# Reading a nanobody interface on a DUF2493 protein

The target is a DUF2493 domain-containing protein from Eubacteriales, possibly a single domain of it.

Target sequence: MIKRIIVAGSRDYNNYREAKKYIDFCISRIKEIYTLVFLSGGCKGADFLGEKYAAENNFPIEKFPADWKKYGRSAGARRNREMANLCDYVICFWDGKSRGTKLIIDYAIKIGKPIKIKFV

Starting nanobody: QVQLVESGGGLVQAGDSLTLSCAASGRIPRSTLMGWFRQHPGKEREFVASILWSYGSTYYADSVKGRFTISRDDVKNMVYLQMNSLKPEDTAVYYCAARDLDKGGTFGSGYDYWGQGTQVTVSS

A model of the two together, with the target as the first chain:
């Protein structure tokens, strides 16, 4: 069975050693049960660390670029909702300040998706 | 360590309202997700509602949307479930639960802390 994981968070978070350790922890049980696929919004920071983690561990990556041409300023939020609706699990690296990350967290909880939050 | 104690259960008539309370003891991290679950006779526990402690984000099961409201009082360390328009199918043992989204268990481990439950019975 395939399960989809979002790795998201602050765009200036670049501590891969910390991120790897936390992702390893979060998925330690489910990686033994399911085939895992990582979803990425393609942003800097936490998104990239999720992509790097998936590549190093030979997990497939599905990218979700925002359609700025069609949706303008709301494109990022629309893309994030699409990803959250499709995902099974959410991992966020949050500095406690990023509004974009807060919106992802709030939405994941609103639609009942399992979520882990590492404060960075 | 968080200890959870539910109260407010009882016997009511269909259409009545009832408020459940969950007293939490100990320090509640701001990343804590508080939830209500219920267990019908002979069935597994099912999700009812949840609230993120520090940010107030809420989520409801479809079966209770529009009828139940979850809230919290962070001064008193209380979580509430206001249940309106009660139906016989709401009859269950209701449990308060908590999960630390930062330092709690891995994916698939469920909620970290559970109360002992409080019975709600709705007669027709």

All structures and binding outcomes here come from computer prediction, not laboratory measurement. Residues are numbered sequentially along each chain, without an antibody numbering scheme.

The nanobody's CDR3 loop runs along the target strand from Ile115 to Phe119 and reaches the helix bearing Tyr22, Phe25 and Cys26. CDR1 touches the target's Phe119, while CDR2 meets its Trp94 and the stretch from Asp106 to Gly112. Each mutant is made from, and compared with, the best design so far.

## 1. Arg30Lys

What does exchanging one positive side chain for another do in CDR1?

Result: The mutation is predicted to be neutral and is not kept. The binder's Arg30 rests against the target's Phe119, whereas lysine finds no lasting partner. That contact apparently contributes little.

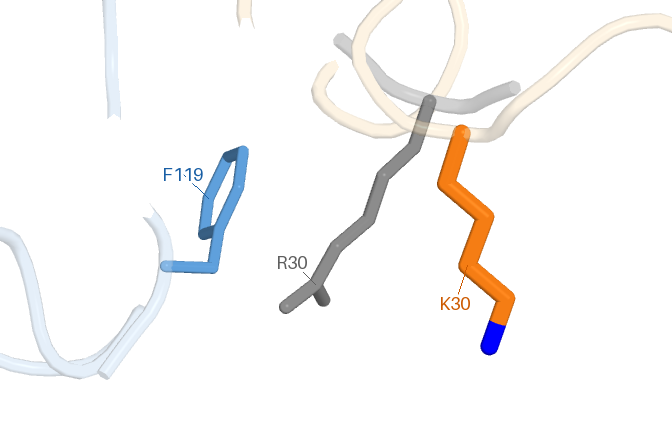
Arg30Lys beside the target's Phe119, with the old side chain gray, the new one orange and target residues blue. Each close-up shows one of several predicted models, with close polar atoms joined by dashes; the text counts only contacts that most of the models share.

## 2. Phe107Tyr

How does the design respond to a hydroxyl on this CDR3 ring?

Result: It ranks far worse. Phe107 makes a backbone-to-backbone hydrogen bond with the target's Cys26 and nestles among Cys26, Ile30, Tyr89, Ile91, Pro114, Ile115 and Lys116. The tyrosine mutant cannot be placed reliably. This largely nonpolar pocket between helix and strands may offer a hydroxyl neither room nor a partner.

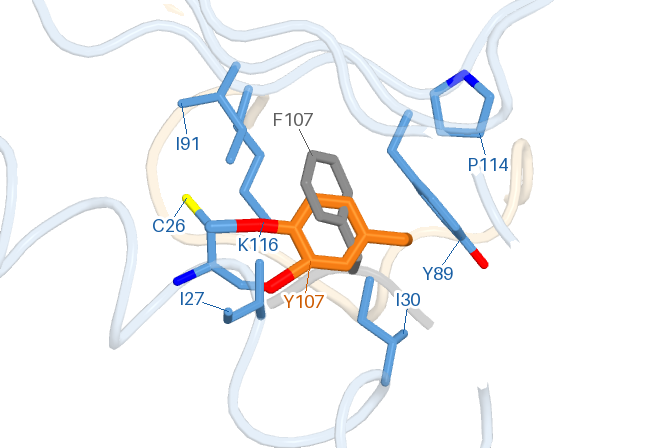
Phe107Tyr with the target's Cys26, Ile30, Tyr89, Ile91 and Pro114.

## 3. Gly104Trp

What happens when a CDR3 glycine becomes the largest amino acid?

Result: The mutant is a much poorer predicted binder. Gly104 hydrogen-bonds through its backbone to the target's Lys116, and with tryptophan no dependable pose emerges. The loop may need glycine's small size or its freedom to adopt unusual backbone angles.

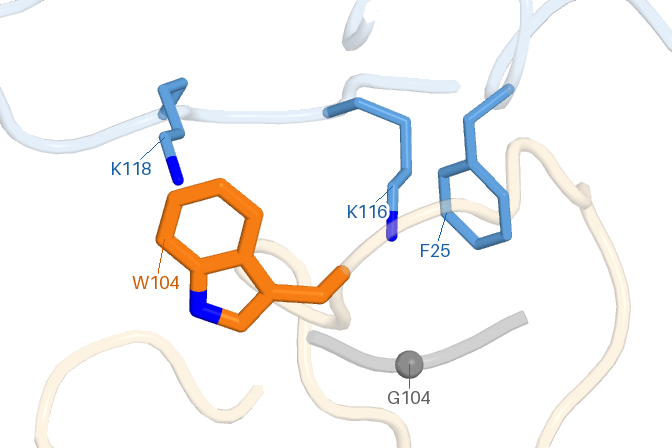
Gly104Trp laid onto the earlier design's pose, near the target's Phe25, Lys116 and Lys118.

## 4. Phe107Ala

What is the effect of trimming this side chain to a methyl group?

Result: The mutation is predicted to be strongly deleterious. The model no longer settles on a binding arrangement. Alanine could in principle keep the backbone bond to the target's Cys26, so the likely cause is the loss of the ring that fills the pocket.

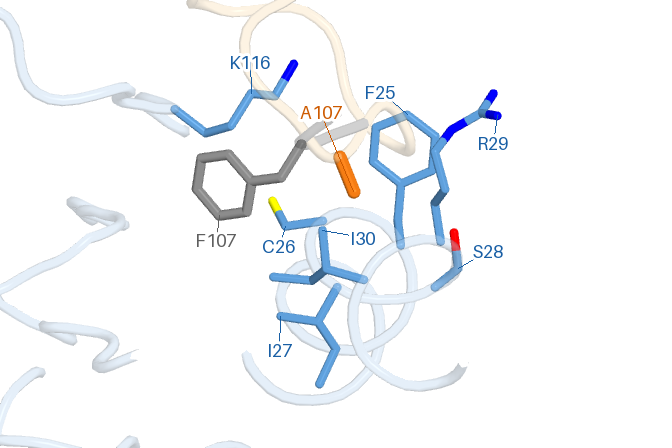
Phe107Ala laid onto the earlier design's pose, near the target's Phe25 to Ile30 and Lys116.

## 5. Leu101Ile

How does an isomer of leucine fare at this CDR3 position?

Result: It comes out far behind in the prediction. Leu101 lies against the target's Ile115 and Ile117, and its backbone hydrogen-bonds to Tyr22, Lys116 and the backbone of Ile117. Isoleucine keeps these bonds and the Ile117 packing, losing only Ile115. So modest a change in contacts does not explain so large a drop.

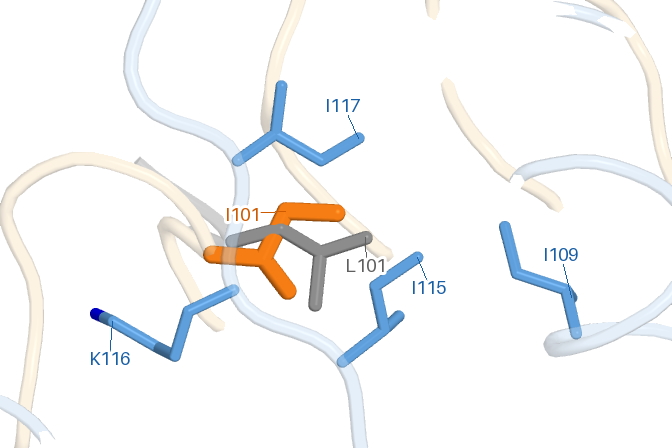
Leu101Ile with the target's Ile109, Ile115, Lys116 and Ile117.

## 6. Thr106Phe

What follows from placing another aromatic ring next to the binder's Phe107?

Result: The mutant ranks worse. Thr106 leans on the target's Phe25, but Phe106 takes over the pocket and the Cys26 backbone bond, and the pose shifts. The binder's Phe107 now meets the target's Arg29, and its Asp102 and Lys103 gain hydrogen bonds to Tyr22 and Lys116, respectively.

Meanwhile, Leu101 loses its bonds to those same target residues, and the binder's Tyr59 leaves the target's Lys110. The new ring seems to compete for an occupied pocket, pulling the loop out of register.

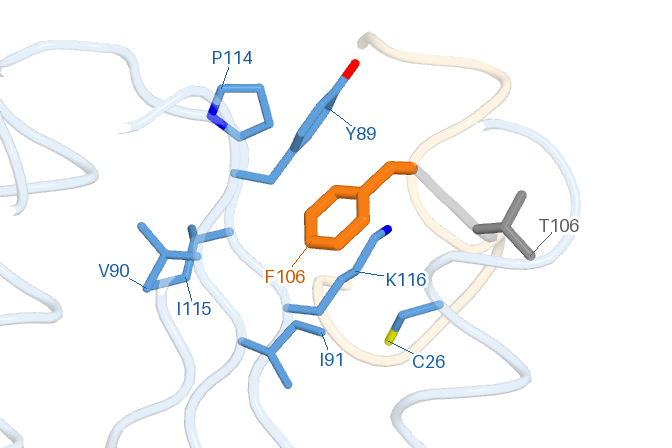
Thr106Phe with the target's Cys26, Tyr89, Ile91, Pro114 and Lys116.

## 7. Lys103His

What does histidine do in place of this CDR3 lysine?

Result: The predicted ranking is essentially unchanged, and lysine stays. Lys103 only grazes the target's Lys116, and histidine brushes Lys116 and Lys118. Elsewhere, the binder's Tyr55 picks up the target's Gly96. Position 103 appears peripheral.

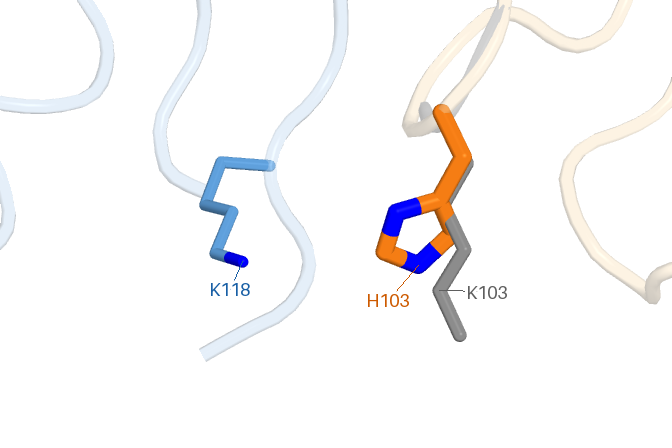
Lys103His beside the target's Lys118.

## 8. Leu101Tyr

How does an aromatic side chain compare with leucine here?

Result: It is expected to hurt greatly. Leucine's fit against the target's Ile115 and Ile117 gives way to a complex with no trustworthy pose. A long, rigid ring with a polar tip may be hard to accommodate where the two backbones pair.

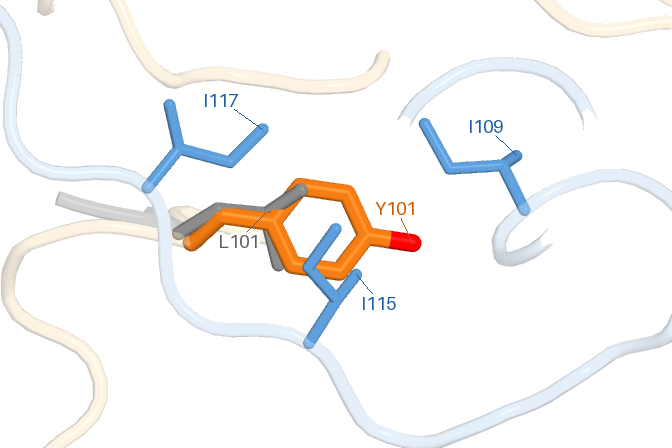
Leu101Tyr with the target's Ile109, Ile115 and Ile117.

## 9. Leu101Val

What about a shorter branched side chain at the same position?

Result: Valine is predicted to be neutral and is not adopted. Like isoleucine, it keeps the backbone bonds and packs against the target's Ile117 while losing Ile115. Neither that loss nor branching close to the backbone can therefore explain isoleucine's result alone. The contacts leave the difference unresolved.

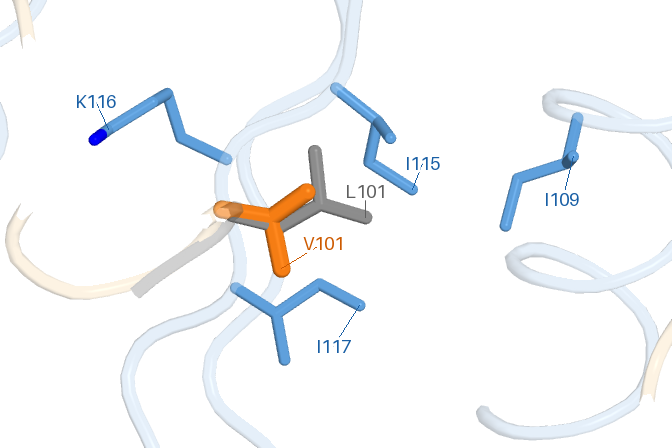
Leu101Val with the target's Ile109, Ile115, Lys116 and Ile117.

## 10. Gly105Leu

What happens when this CDR3 glycine gains a hydrophobic side chain?

Result: The mutant falls far behind in the prediction. Gly105 offers a backbone hydrogen bond to the target's Lys116, while the leucine version has no convincing placement. Leucine may crowd the nearby target helix or distort the turn leading to the binder's Phe107.

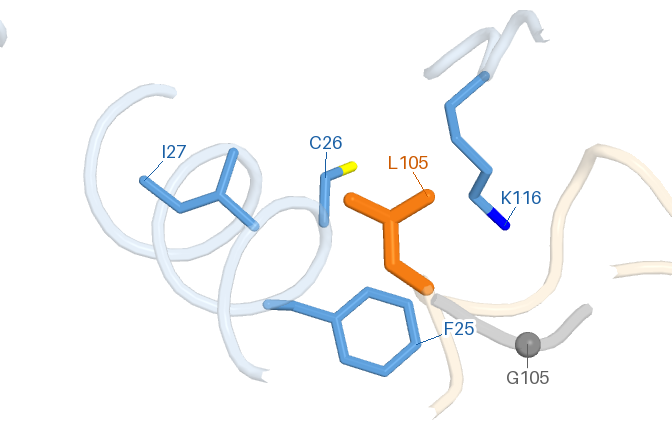
Gly105Leu laid onto the earlier design's pose, near the target's Phe25, Cys26, Ile27 and Lys116.

## 11. Phe107Trp

How does a larger ring system fare at position 107?

Result: Tryptophan makes a poorer predicted binder. It stays in the target's pocket, gaining Val90 and losing Ile30, and its side chain replaces the backbone as the bonding partner of Cys26.

The binder's Leu101 loses its bonds to the target's Tyr22 and Lys116. The binder's Arg99 also ceases to sit near the like-charged Lys116, evidently without compensating. Together with tyrosine and alanine, this suggests a pocket closely matched to phenylalanine.

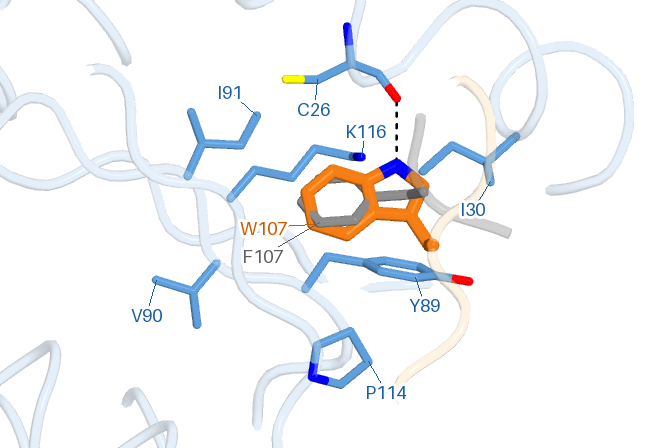
Phe107Trp with the target's Cys26, Ile30, Tyr89, Val90, Ile91 and Pro114.

## 12. Asp102Glu

What does lengthening this acidic CDR3 side chain by one carbon do?

Result: The mutation is predicted to be beneficial, and this mutant becomes the best design so far. Like aspartate, glutamate hydrogen-bonds through its backbone to the target's Tyr22 and Lys116 and lies along Ile117, Lys118 and Phe119. It also bonds to the backbone of Phe119. The extra reach probably lets the carboxylate secure this end of the strand without disturbing the loop.

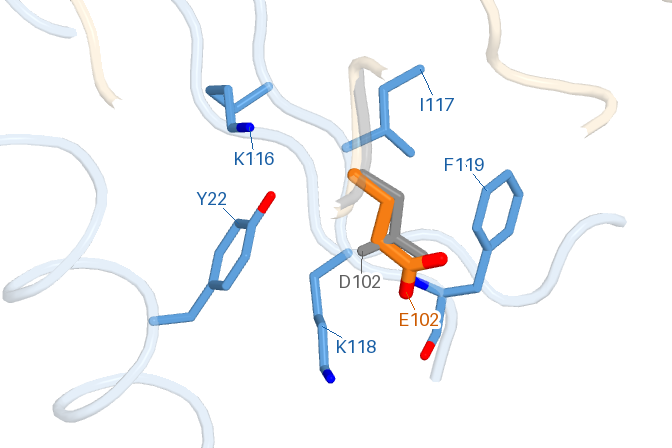
Asp102Glu with the target's Tyr22 and Lys116 to Phe119.

## 13. Thr106Pro

With Glu102 in place, how does proline fare at the binder's position 106?

Result: The mutant ranks better and is carried forward as the best design so far. Threonine packs only against the target's Phe25, whereas proline also reaches Cys26 and Arg29. Its compact ring seems to suit the helix surface without competing for the pocket as phenylalanine does. Proline also restricts the backbone, which may steady the loop.

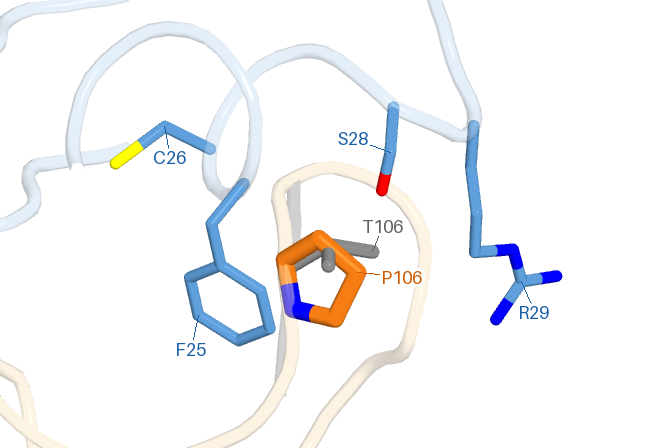
Thr106Pro with the target's Phe25, Cys26, Ser28 and Arg29.

## 14. Gly104Ser

What does a small polar side chain do at position 104?

Result: It is expected to hurt, so glycine stays. Serine keeps the backbone bond to the target's Lys116 and adds one from its hydroxyl, but the binder's Leu101 loses its bonds to Tyr22 and Lys116. Even a small side chain appears to disturb the loop, outweighing the new bond.

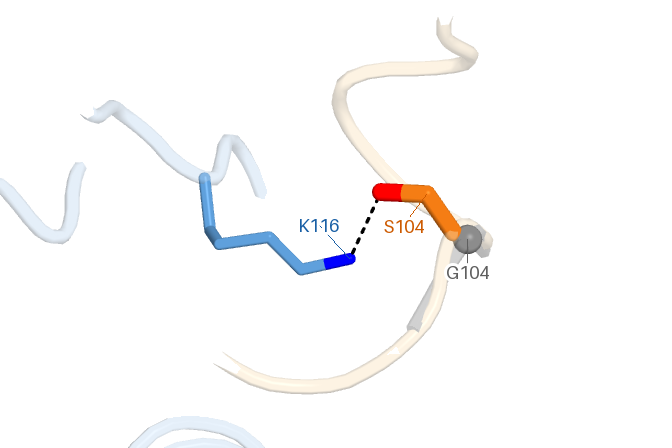
Gly104Ser beside the target's Lys116.

## 15. Asp100Tyr

How does the design respond when this CDR3 acid becomes aromatic?

Result: It comes out behind in the prediction, and aspartate is retained. Both residues make only glancing contact with the target's Lys116, so the contacts give no explanation. Aspartate might support the loop's shape or offset nearby positive charge.

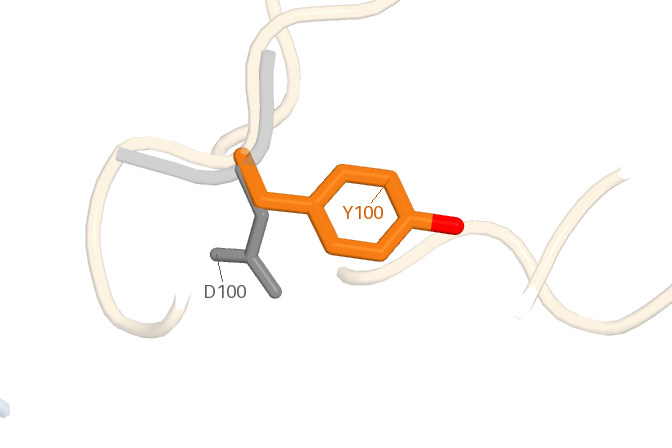
Asp100Tyr, with no target residue close enough to be drawn.

## 16. Gly104Glu

What is the effect of a negative charge at position 104?

Result: The mutation is predicted to be deleterious and is dropped. Glutamate keeps the backbone bond to the target's Lys116 but forms no salt bridge with it. The binder's Tyr55 gains the target's Gly96, and its Arg99 is no longer close to Lys116.

As with serine, the binder's Leu101 loses its bonds to Tyr22 and Lys116. Large, small and charged replacements all rank below glycine, suggesting that the loop's geometry depends on it.

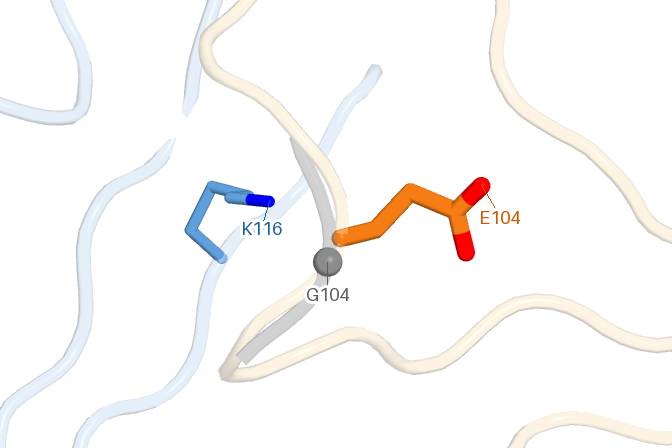
Gly104Glu beside the target's Lys116.

## The final design

The overall best is Asp102Glu+Thr106Pro, which ranks far better than the start as a predicted binder and has a confidently modelled interface.

Final sequence: QVQLVESGGGLVQAGDSLTLSCAASGRIPRSTLMGWFRQHPGKEREFVASILWSYGSTYYADSVKGRFTISRDDVKNMVYLQMNSLKPEDTAVYYCAARDLEKGGPFGSGYDYWGQGTQVTVSS

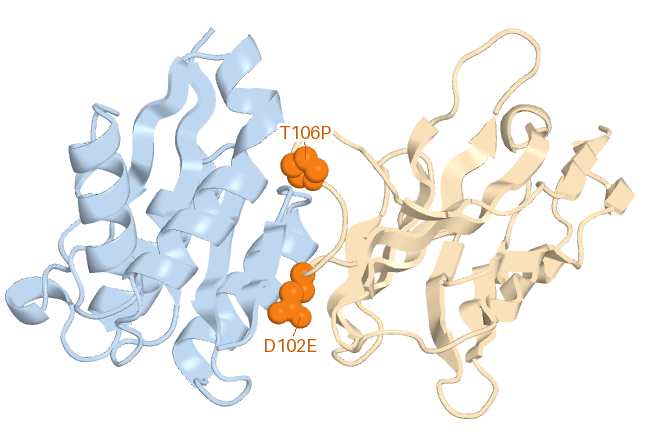
The whole final complex, with the target pale blue, the binder pale orange and the side chains that differ from the start as orange spheres.

## What this target wants from a binder

The predictions favor a CDR3 that pairs with the target's Ile117 backbone, presents backbone groups to Tyr22 and Lys116, and fills the pocket beside Cys26. On the binder, that means phenylalanine at 107, glycines at 104 and 105, and leucine or valine at 101. Glutamate at 102 reaches the target's Phe119 backbone, and proline at 106 fits against the helix. Aspartate is preferred to tyrosine at 100, while positions 30 and 103 tolerate the single substitution tried at each.

The predictions disfavor resizing the ring at 107 or adding a hydroxyl to it, placing a rival ring at 106, giving either glycine a side chain, and using isoleucine or tyrosine at 101. New contacts are favored when they leave the loop's existing backbone hydrogen bonds intact.